# Fitting a nanobody to a VOC family protein

A tryptophan set in a β-strand is the most distinctive residue of the site considered here, on a VOC family protein from an Actinomycetes bacterium. The site also includes a phenylalanine and several aliphatic and acidic side chains.

Target sequence: MKLSTTQVWVRDQEEALSFWIDKVGFEVKEDVTIAELGNFRWLTVGPKGDDGTTIVLMAVPGQPVMDDATKSAVESLVAKGFATGLFFTTDDAQGEYDRLSAAGVEVLDKPMQQPYGLDFGFRDPSGNHYRVAQRSPIT

Starting binder, a 114-residue nanobody (VHH): QVQLVESGGGLVQVGGSLRLSCVVSGSVTVLYRLGWYRQAPGKRREMVADIKRSGKTEYAGSVKGRFTISRDNAKKTSYLQMNNVKPEDTGVYYCRLESILDYWGQGTQVTVSS

Here is the predicted structure of the unmutated complex.
Amino acid sequence: MKLSTTQVWVRDQEEALSFWIDKVGFEVKEDVTIAELGNFRWLTVGPKGDDGTTIVLMAVPGQPVMDDATKSAVESLVAKGFATGLFFTTDDAQGEYDRLSAAGVEVLDKPMQQPYGLDFGFRDPSGNHYRVAQRSPIT
Amino acid sequence: QVQLVESGGGLVQVGGSLRLSCVVSGSVTVLYRLGWYRQAPGKRREMVADIKRSGKTEYAGSVKGRFTISRDNAKKTSYLQMNNVKPEDTGVYYCRLESILDYWGQGTQVTVSS
């Protein structure tokens, strides 16, 4: 068993797609619509040229999968940044911060030294929270 | 709603060449992994070749150096170039798209004759 895909809830799949492609600089990995499942759109993104684990940009479903109260609760947690977080690594945290900030991404604090390395956070348009870390150098 | 259609199968002489094509259509915009599998009578379906969106390829040991998989992402098409074919290459060749669902073509017959 191998982890192939991680999931984030998004309020709008096209909005999320534009963010990951145009702001973050990822590419579409899969985009398949399944009419038999009510036009369920399986939409995944990941780093350019990378064949590793992907992120599925999942719309929060309505009836019959979630009742209205459950859907609203999930959407509220996403908007507050408490639903799902992903952790990325980079060789250049300051460079990634500068690039994302210049693209208009909501970056949280400037890169700061942590026990595990230099890191910063950013948010997507749905409210999800992400961390990017430059690991401490290998001695 | 996603359909895979193989073409290019047929009769080929030992040592000859054949090119298989697989066109993917329907409600799919971006293809992740495309593969070719084959099945001889009385045997299980086996992997022949696999190509990721990046262009990275993998081959079964029995075909390495003789077969080449490729893809045209704009045409949603996978190709299998079969060179120096052997009698053991005879079988039904299936195109595969690996996604959230596992999609297969109907297969195309390849028969290697002496």

Every structure and every change in binding below is a computational prediction, unconfirmed by measurement. Numbering runs sequentially along each chain, without an antibody scheme. Each design makes replacements in the parent, the best binder so far.

## 1. Thr29Tyr

Thr29 lies in CDR1, the first binding loop, and has no assignable contacts because the starting binder cannot be placed reliably on the target. With tyrosine there, predicted binding is essentially unchanged. Placement remains uncertain, and the parent stays.

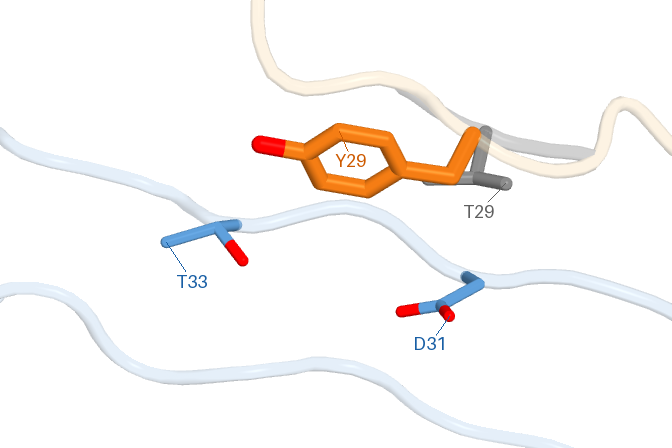
Thr29Tyr with target Asp31 and Thr33, showing the old side chain in gray, the new in orange and target residues in blue. Each close-up shows one of several predicted models, with close polar atoms joined by dashes; a bond that most other predictions lack is treated as absent in the text.

## 2. Tyr32Leu/Lys52Arg/Ile100Arg

These replacements fall in CDR1, CDR2 and CDR3 respectively, at positions with no established partners. The design is a poorer predicted binder. It also lacks a dependable orientation, so contacts cannot explain the loss.

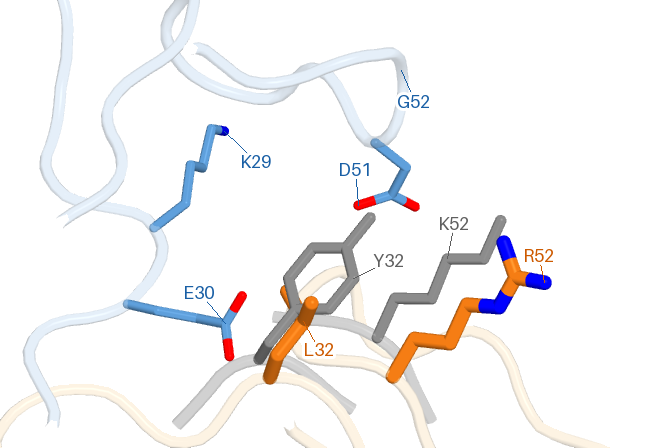
Tyr32Leu and Lys52Arg with target Lys29, Glu30, Asp51 and Gly52.

## 3. Ser99Tyr

A small CDR3 serine, its partners unknown, becomes a bulky aromatic residue. The design underperforms in silico. No clear binding mode emerges to suggest why, and the starting sequence remains the parent.

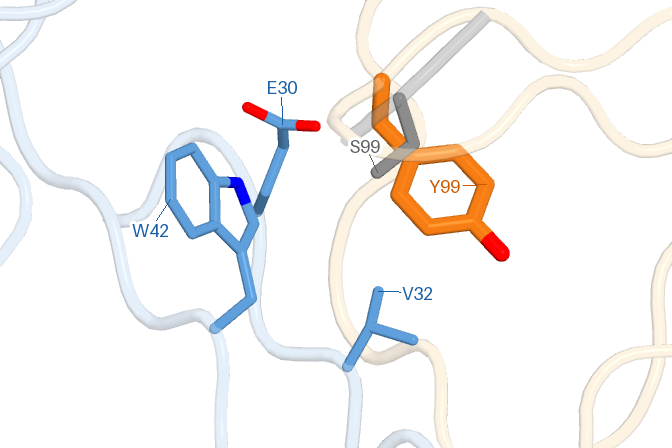
Ser99Tyr with target Glu30, Val32 and Trp42.

## 4. Ser27Gly/Ser99Thr/Ile100Tyr

One CDR1 residue and two CDR3 residues change, none with defined contacts. The result is a predicted gain, and this design becomes the parent.

The binder now adopts a well-defined position. Its Gly27 forms a backbone hydrogen bond with target Thr33, its Thr99 hydrogen-bonds to target Glu30, and its Tyr100 rests against target Ile34, Leu37, Phe40 and Trp42. A broad ring plausibly suits that hydrophobic patch, although the three replacements share the credit.

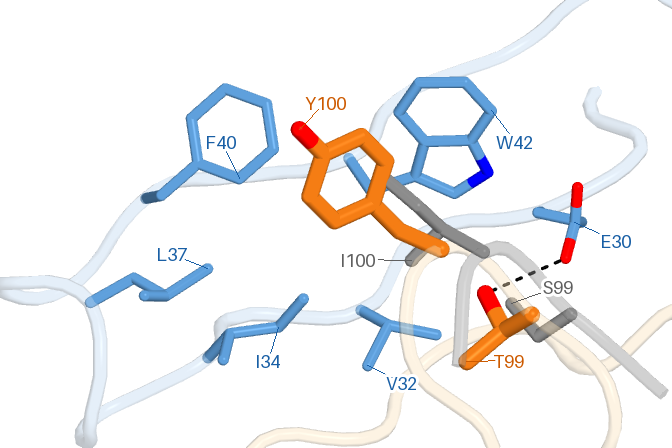
Ile100Tyr and Ser99Thr with target Glu30, Val32, Ile34, Leu37, Phe40 and Trp42.

## 5. Val30Met/Tyr100Gly/Tyr103Phe

In CDR1, Val30 sits against target Val28, Glu30 and Asp31, pairing backbones with the last. In CDR3, Tyr100 covers the hydrophobic patch, while Tyr103 touches and hydrogen-bonds to target Glu36. Replacing all three brings a large predicted loss.

The binder no longer settles into one position. Removing the ring at 100 and the hydroxyl at 103 could each contribute, as could lengthening residue 30.

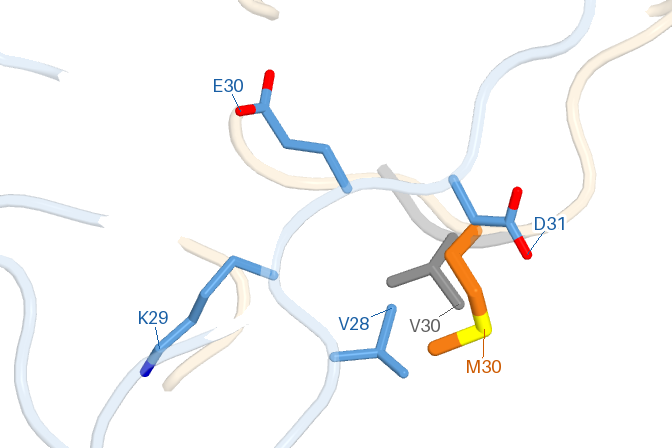
Val30Met with target Val28, Lys29, Glu30 and Asp31.

## 6. Gly27Asn/Ser54Lys

The parent's Gly27 bonds to the backbone of target Thr33, and its Ser54, in CDR2, hydrogen-bonds to target Asp51. This design is predicted to bind worse.

Asn27 keeps the backbone bond and leans on target Thr33, while Lys54 switches to a salt bridge with target Glu27. Binder Lys52 gains a salt bridge to target Asp51 and binder Val28 meets target Val32, but binder Leu101 leaves target Leu37. Added contacts need not mean a better fit.

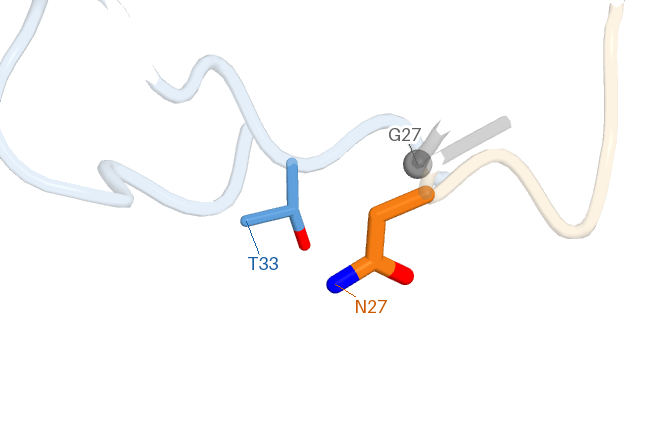
Gly27Asn with target Thr33.

## 7. Gly27Asn

The same glycine, backbone partner of target Thr33, is now replaced alone. The modelled interface deteriorates sharply, and the binder's placement becomes unreliable.

Glycine may permit a loop shape that asparagine holds less easily. The comparison also suggests that Ser54Lys cushions the loss in design 6.

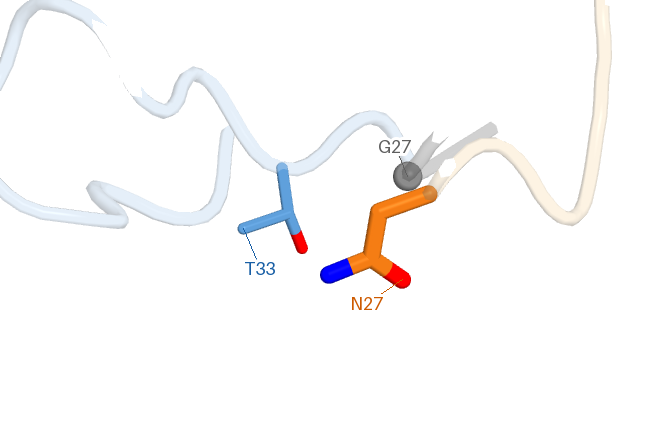
Gly27Asn as a single replacement, with target Thr33.

## 8. Leu31Ile

Leu31 in CDR1 only grazes target Lys29 and Val32. Its isomer isoleucine gives a better predicted binder and is carried forward.

Ile31 itself just brushes target Lys29, but binder Val28 now nestles against target Val32. The benefit may therefore be indirect: β-branched side chains favor an extended backbone, which could help align CDR1 with the target strand.

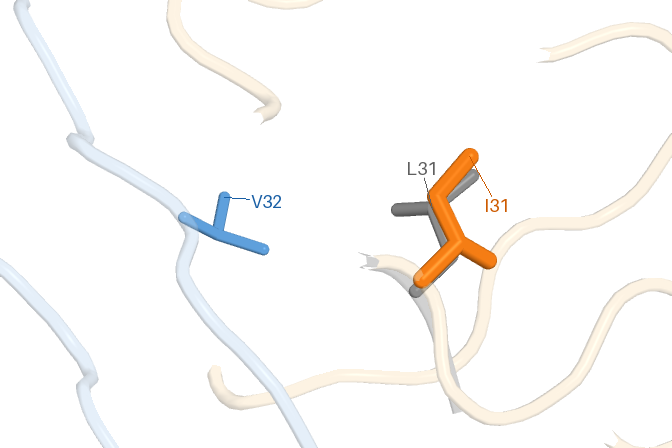
Leu31Ile with target Val32.

## 9. Thr29Tyr/Leu101His

Binder Thr29 lies against target Asp31 and bonds to its backbone, while Leu101 in CDR3 contacts target Ile34, Glu36 and Leu37. The pair of replacements produces a predicted loss.

Tyr29 preserves the threonine's contacts, but His101 retains only a light touch on target Ile34, and binder Tyr32 loses its hydrogen bond to target Asp51. The more polar histidine is the likelier cause, though it is not tested alone.

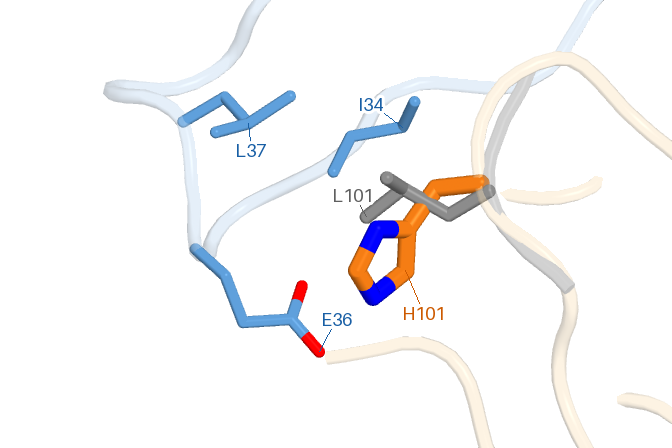
Leu101His with target Ile34, Glu36 and Leu37.

## 10. Thr29Asp/Ile31Val/Tyr100Lys

In the parent, Thr29 pairs with target Asp31, Ile31 skims target Lys29, and Tyr100 spans the hydrophobic patch. The design underperforms heavily in silico.

Asp29 keeps the backbone bond but puts a negative charge beside target Asp31, and Val31 stays peripheral. Lys100 reaches target Ile34 and Trp42 but misses Phe40 and Leu37, the latter also lost by binder Leu101. Repulsion and poorer hydrophobic coverage probably combine.

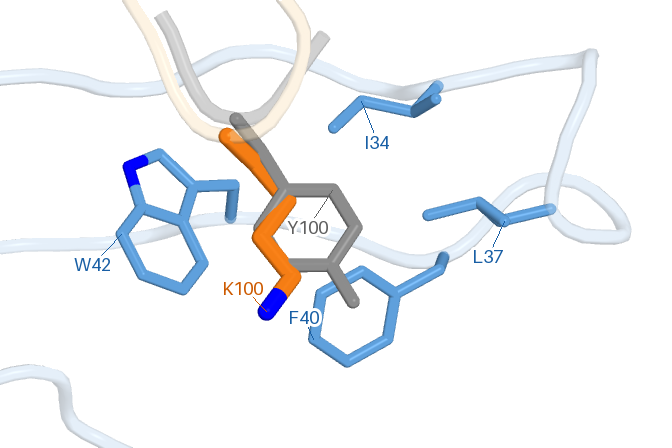
Tyr100Lys with target Ile34, Leu37, Phe40 and Trp42.

## 11. Tyr103Glu

Binder Tyr103 hydrogen-bonds to target Glu36. With glutamate in its place, the design is predicted to bind far worse.

No trustworthy arrangement of the complex remains. A likely reason is that a ring bearing a hydrogen-bond donor gives way to a carboxylate, which would repel the target's glutamate.

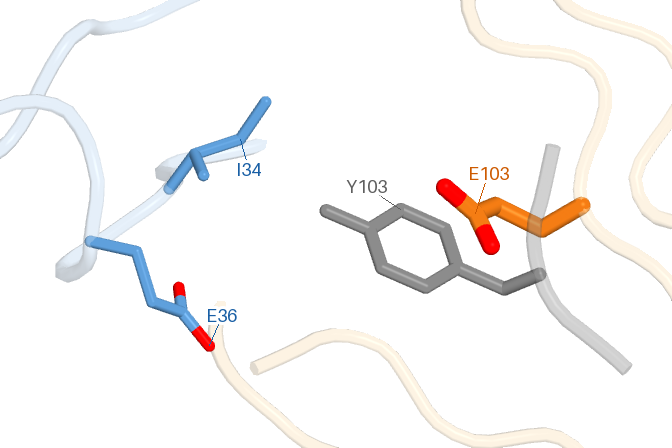
Tyr103Glu with target Ile34 and Glu36.

## 12. Leu101Ser

Binder Leu101, which fits against target Ile34, Glu36 and Leu37, shrinks to serine. The modelled interface deteriorates.

Ser101 scarcely reaches target Ile34 and Leu37. Together with the histidine in design 9, this suggests that the position needs nonpolar bulk.

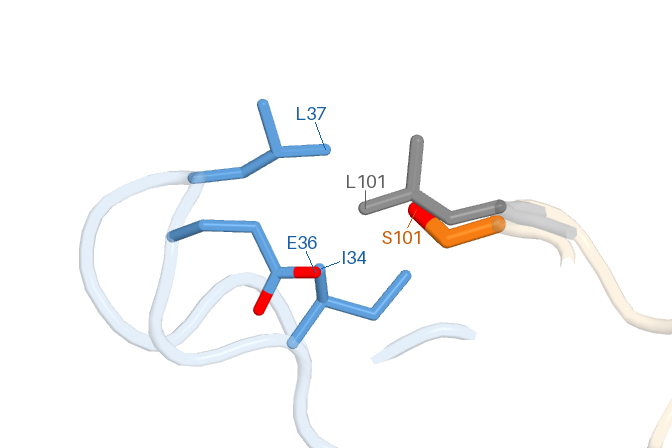
Leu101Ser with target Ile34, Glu36 and Leu37.

## 13. Tyr32Gly/Lys56Arg

Tyr32 in CDR1 engages the target through a backbone bond to Lys29, packing against Glu30 and a hydrogen bond to Asp51. Lys56 in CDR2 hardly reaches that aspartate. The design outperforms the parent in silico, and both replacements are kept.

Gly32 has only faint contact with target Lys29 and Glu30, and binder Thr99 comes away from target Val32, but Arg56 forms a salt bridge with target Asp51. That charge pair may outweigh the lost contacts, or glycine may relax the loop; the effects are not separated.

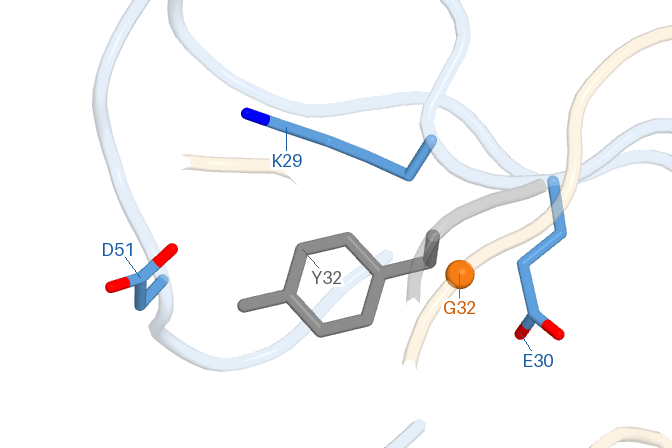
Tyr32Gly with target Lys29, Glu30 and Asp51.

## 14. Val30Ile/Glu98Arg/Thr99Asn

Binder Val30 contacts target Val28, Glu30 and Asp31. In CDR3, Glu98 lightly touches target Glu30 and Thr99 hydrogen-bonds to it. The new design is a much poorer predicted binder.

Its orientation is unresolved, leaving the cause open. Arginine might seem suited to an acidic neighbor, but three larger side chains could crowd this spot.

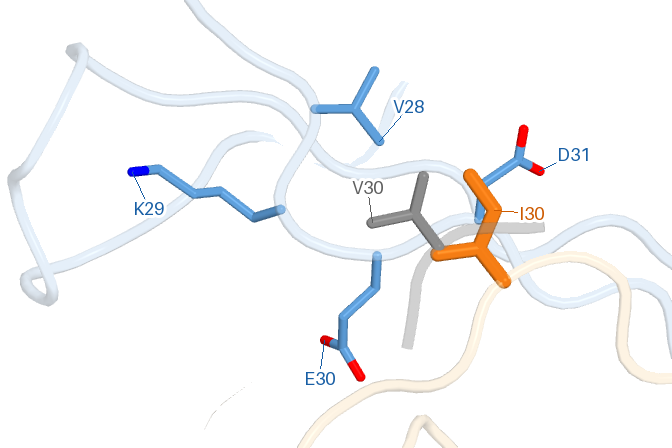
Val30Ile with target Val28, Lys29, Glu30 and Asp31.

## 15. Ile31Gln/Arg53Lys/Ser54Ile

Binder Ile31 grazes target Lys29, Arg53 in CDR2 grazes target Val28 and Lys29, and neighboring Ser54 hydrogen-bonds to target Asp51. A large predicted loss follows their replacement.

The complex cannot be modelled with confidence. Isoleucine has no hydroxyl to offer the aspartate, and glutamine may undo the loop fit gained in design 8, but both explanations are tentative.

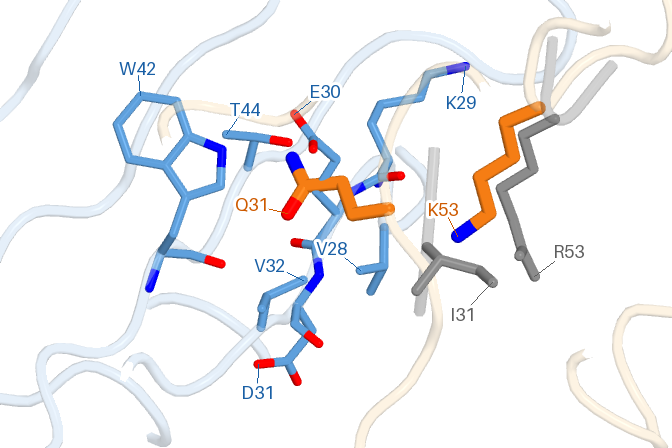
Ile31Gln and Arg53Lys, laid onto the parent's pose, with target Val28 through Val32, Trp42 and Thr44.

## 16. Tyr100Arg/Leu101Phe

In this parent, Tyr100 covers target Leu37, Phe40 and Trp42, while Leu101 meets target Ile34, Glu36 and Leu37. The modelled interface deteriorates greatly.

Arg100 holds only target Trp42, and Phe101 lies against target Ile34, Leu37 and Phe40. Binder Arg53 gains contact with target Lys29, but binder Tyr103 loses its bond to target Glu36. A ring at 101 apparently cannot make up for a charged residue at 100, and may itself disturb the loop.

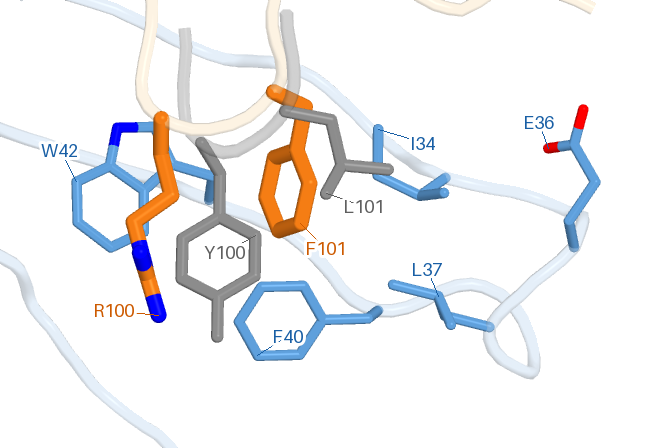
Tyr100Arg and Leu101Phe with target Ile34, Glu36, Leu37, Phe40 and Trp42.

## 17. Val28Ile/Arg56Ile/Tyr100Val

The binder's Val28 rests on target Val32, its Arg56 pairs with target Asp51, and its Tyr100 occupies the hydrophobic patch. This combination is predicted to bind much worse.

Ile28 keeps its contact, but the salt bridge disappears and Val100 reaches only target Ile34 and Trp42. Binder Leu101 and Tyr103 lose, respectively, their packing and hydrogen bond with target Glu36. Both the missing charge and the missing ring probably matter.

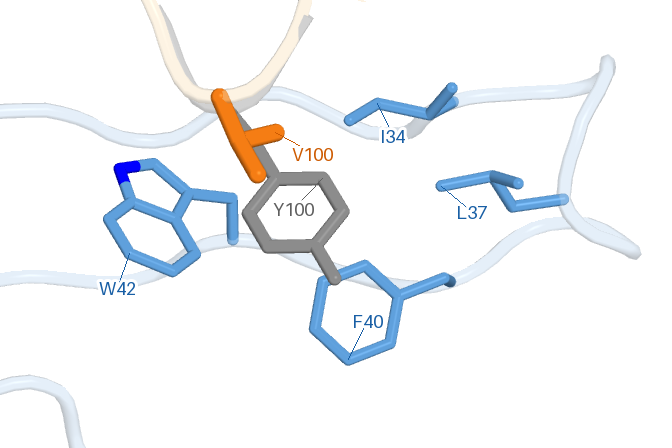
Tyr100Val with target Ile34, Leu37, Phe40 and Trp42.

## 18. Val28Leu/Val30Ile/Tyr100Val

Both CDR1 valines lie along the target strand, and Tyr100 sits on the hydrophobic patch. The design underperforms in silico by a wide margin.

Leu28 and Ile30 preserve the valines' contacts, whereas Val100 touches only target Trp42. Binder Leu101 separates from target Glu36 and Leu37, and binder Tyr103 loses its hydrogen bond. With the losses concentrated in CDR3, Tyr100Val is the likeliest cause.

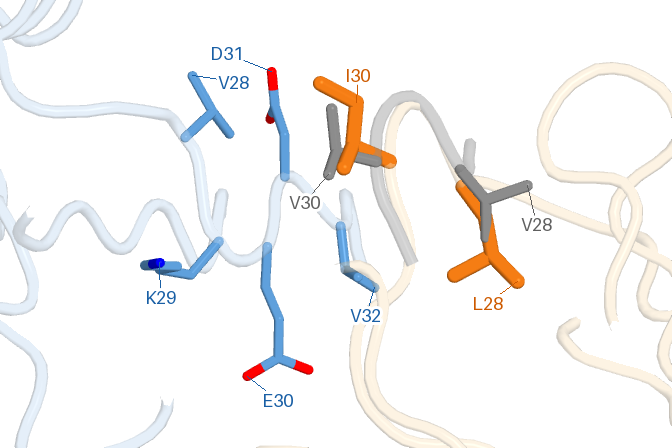
Val28Leu and Val30Ile with target Val28 through Val32.

## What the predictions favor

Design 13 is the best overall and a far better predicted binder than the start, with a confidently modelled interface. It carries Ser27Gly/Leu31Ile/Tyr32Gly/Lys56Arg/Ser99Thr/Ile100Tyr.

Final sequence: QVQLVESGGGLVQVGGSLRLSCVVSGGVTVIGRLGWYRQAPGKRREMVADIKRSGRTEYAGSVKGRFTISRDNAKKTSYLQMNNVKPEDTGVYYCRLETYLDYWGQGTQVTVSS

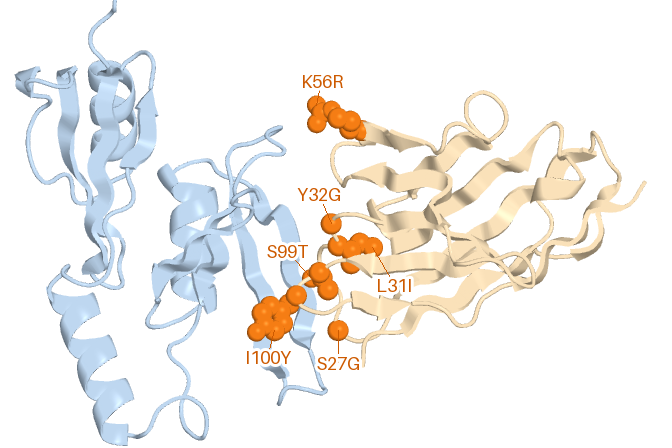
The final complex, with the target pale blue, the binder pale orange and side chains that differ from the start as orange spheres.

In CDR1, the predictions favor backbone pairing with the target strand: binder Gly27 with target Thr33, and binder Thr29 and Val30 with target Asp31, supported by valine packing at binder positions 28 and 30. Single replacements favor glycine over asparagine at 27 and isoleucine over leucine at 31.

In CDR3, they favor an aromatic residue at 100 against target Leu37, Phe40 and Trp42, leucine at 101 against target Ile34 and Leu37, and tyrosine at 103 to bond with target Glu36. Every design that gives up Tyr100 suffers a large predicted loss, though always alongside other replacements.

The target's other acidic partners appear to suit hydrogen-bond donors or positive charge: binder Thr99 meets target Glu30, and binder Lys52, Ser54 and Arg56 gather around target Asp51. The predictions argue against acidic side chains facing target Glu36 and probably Asp31, polar residues at binder position 101, and small or charged residues at position 100.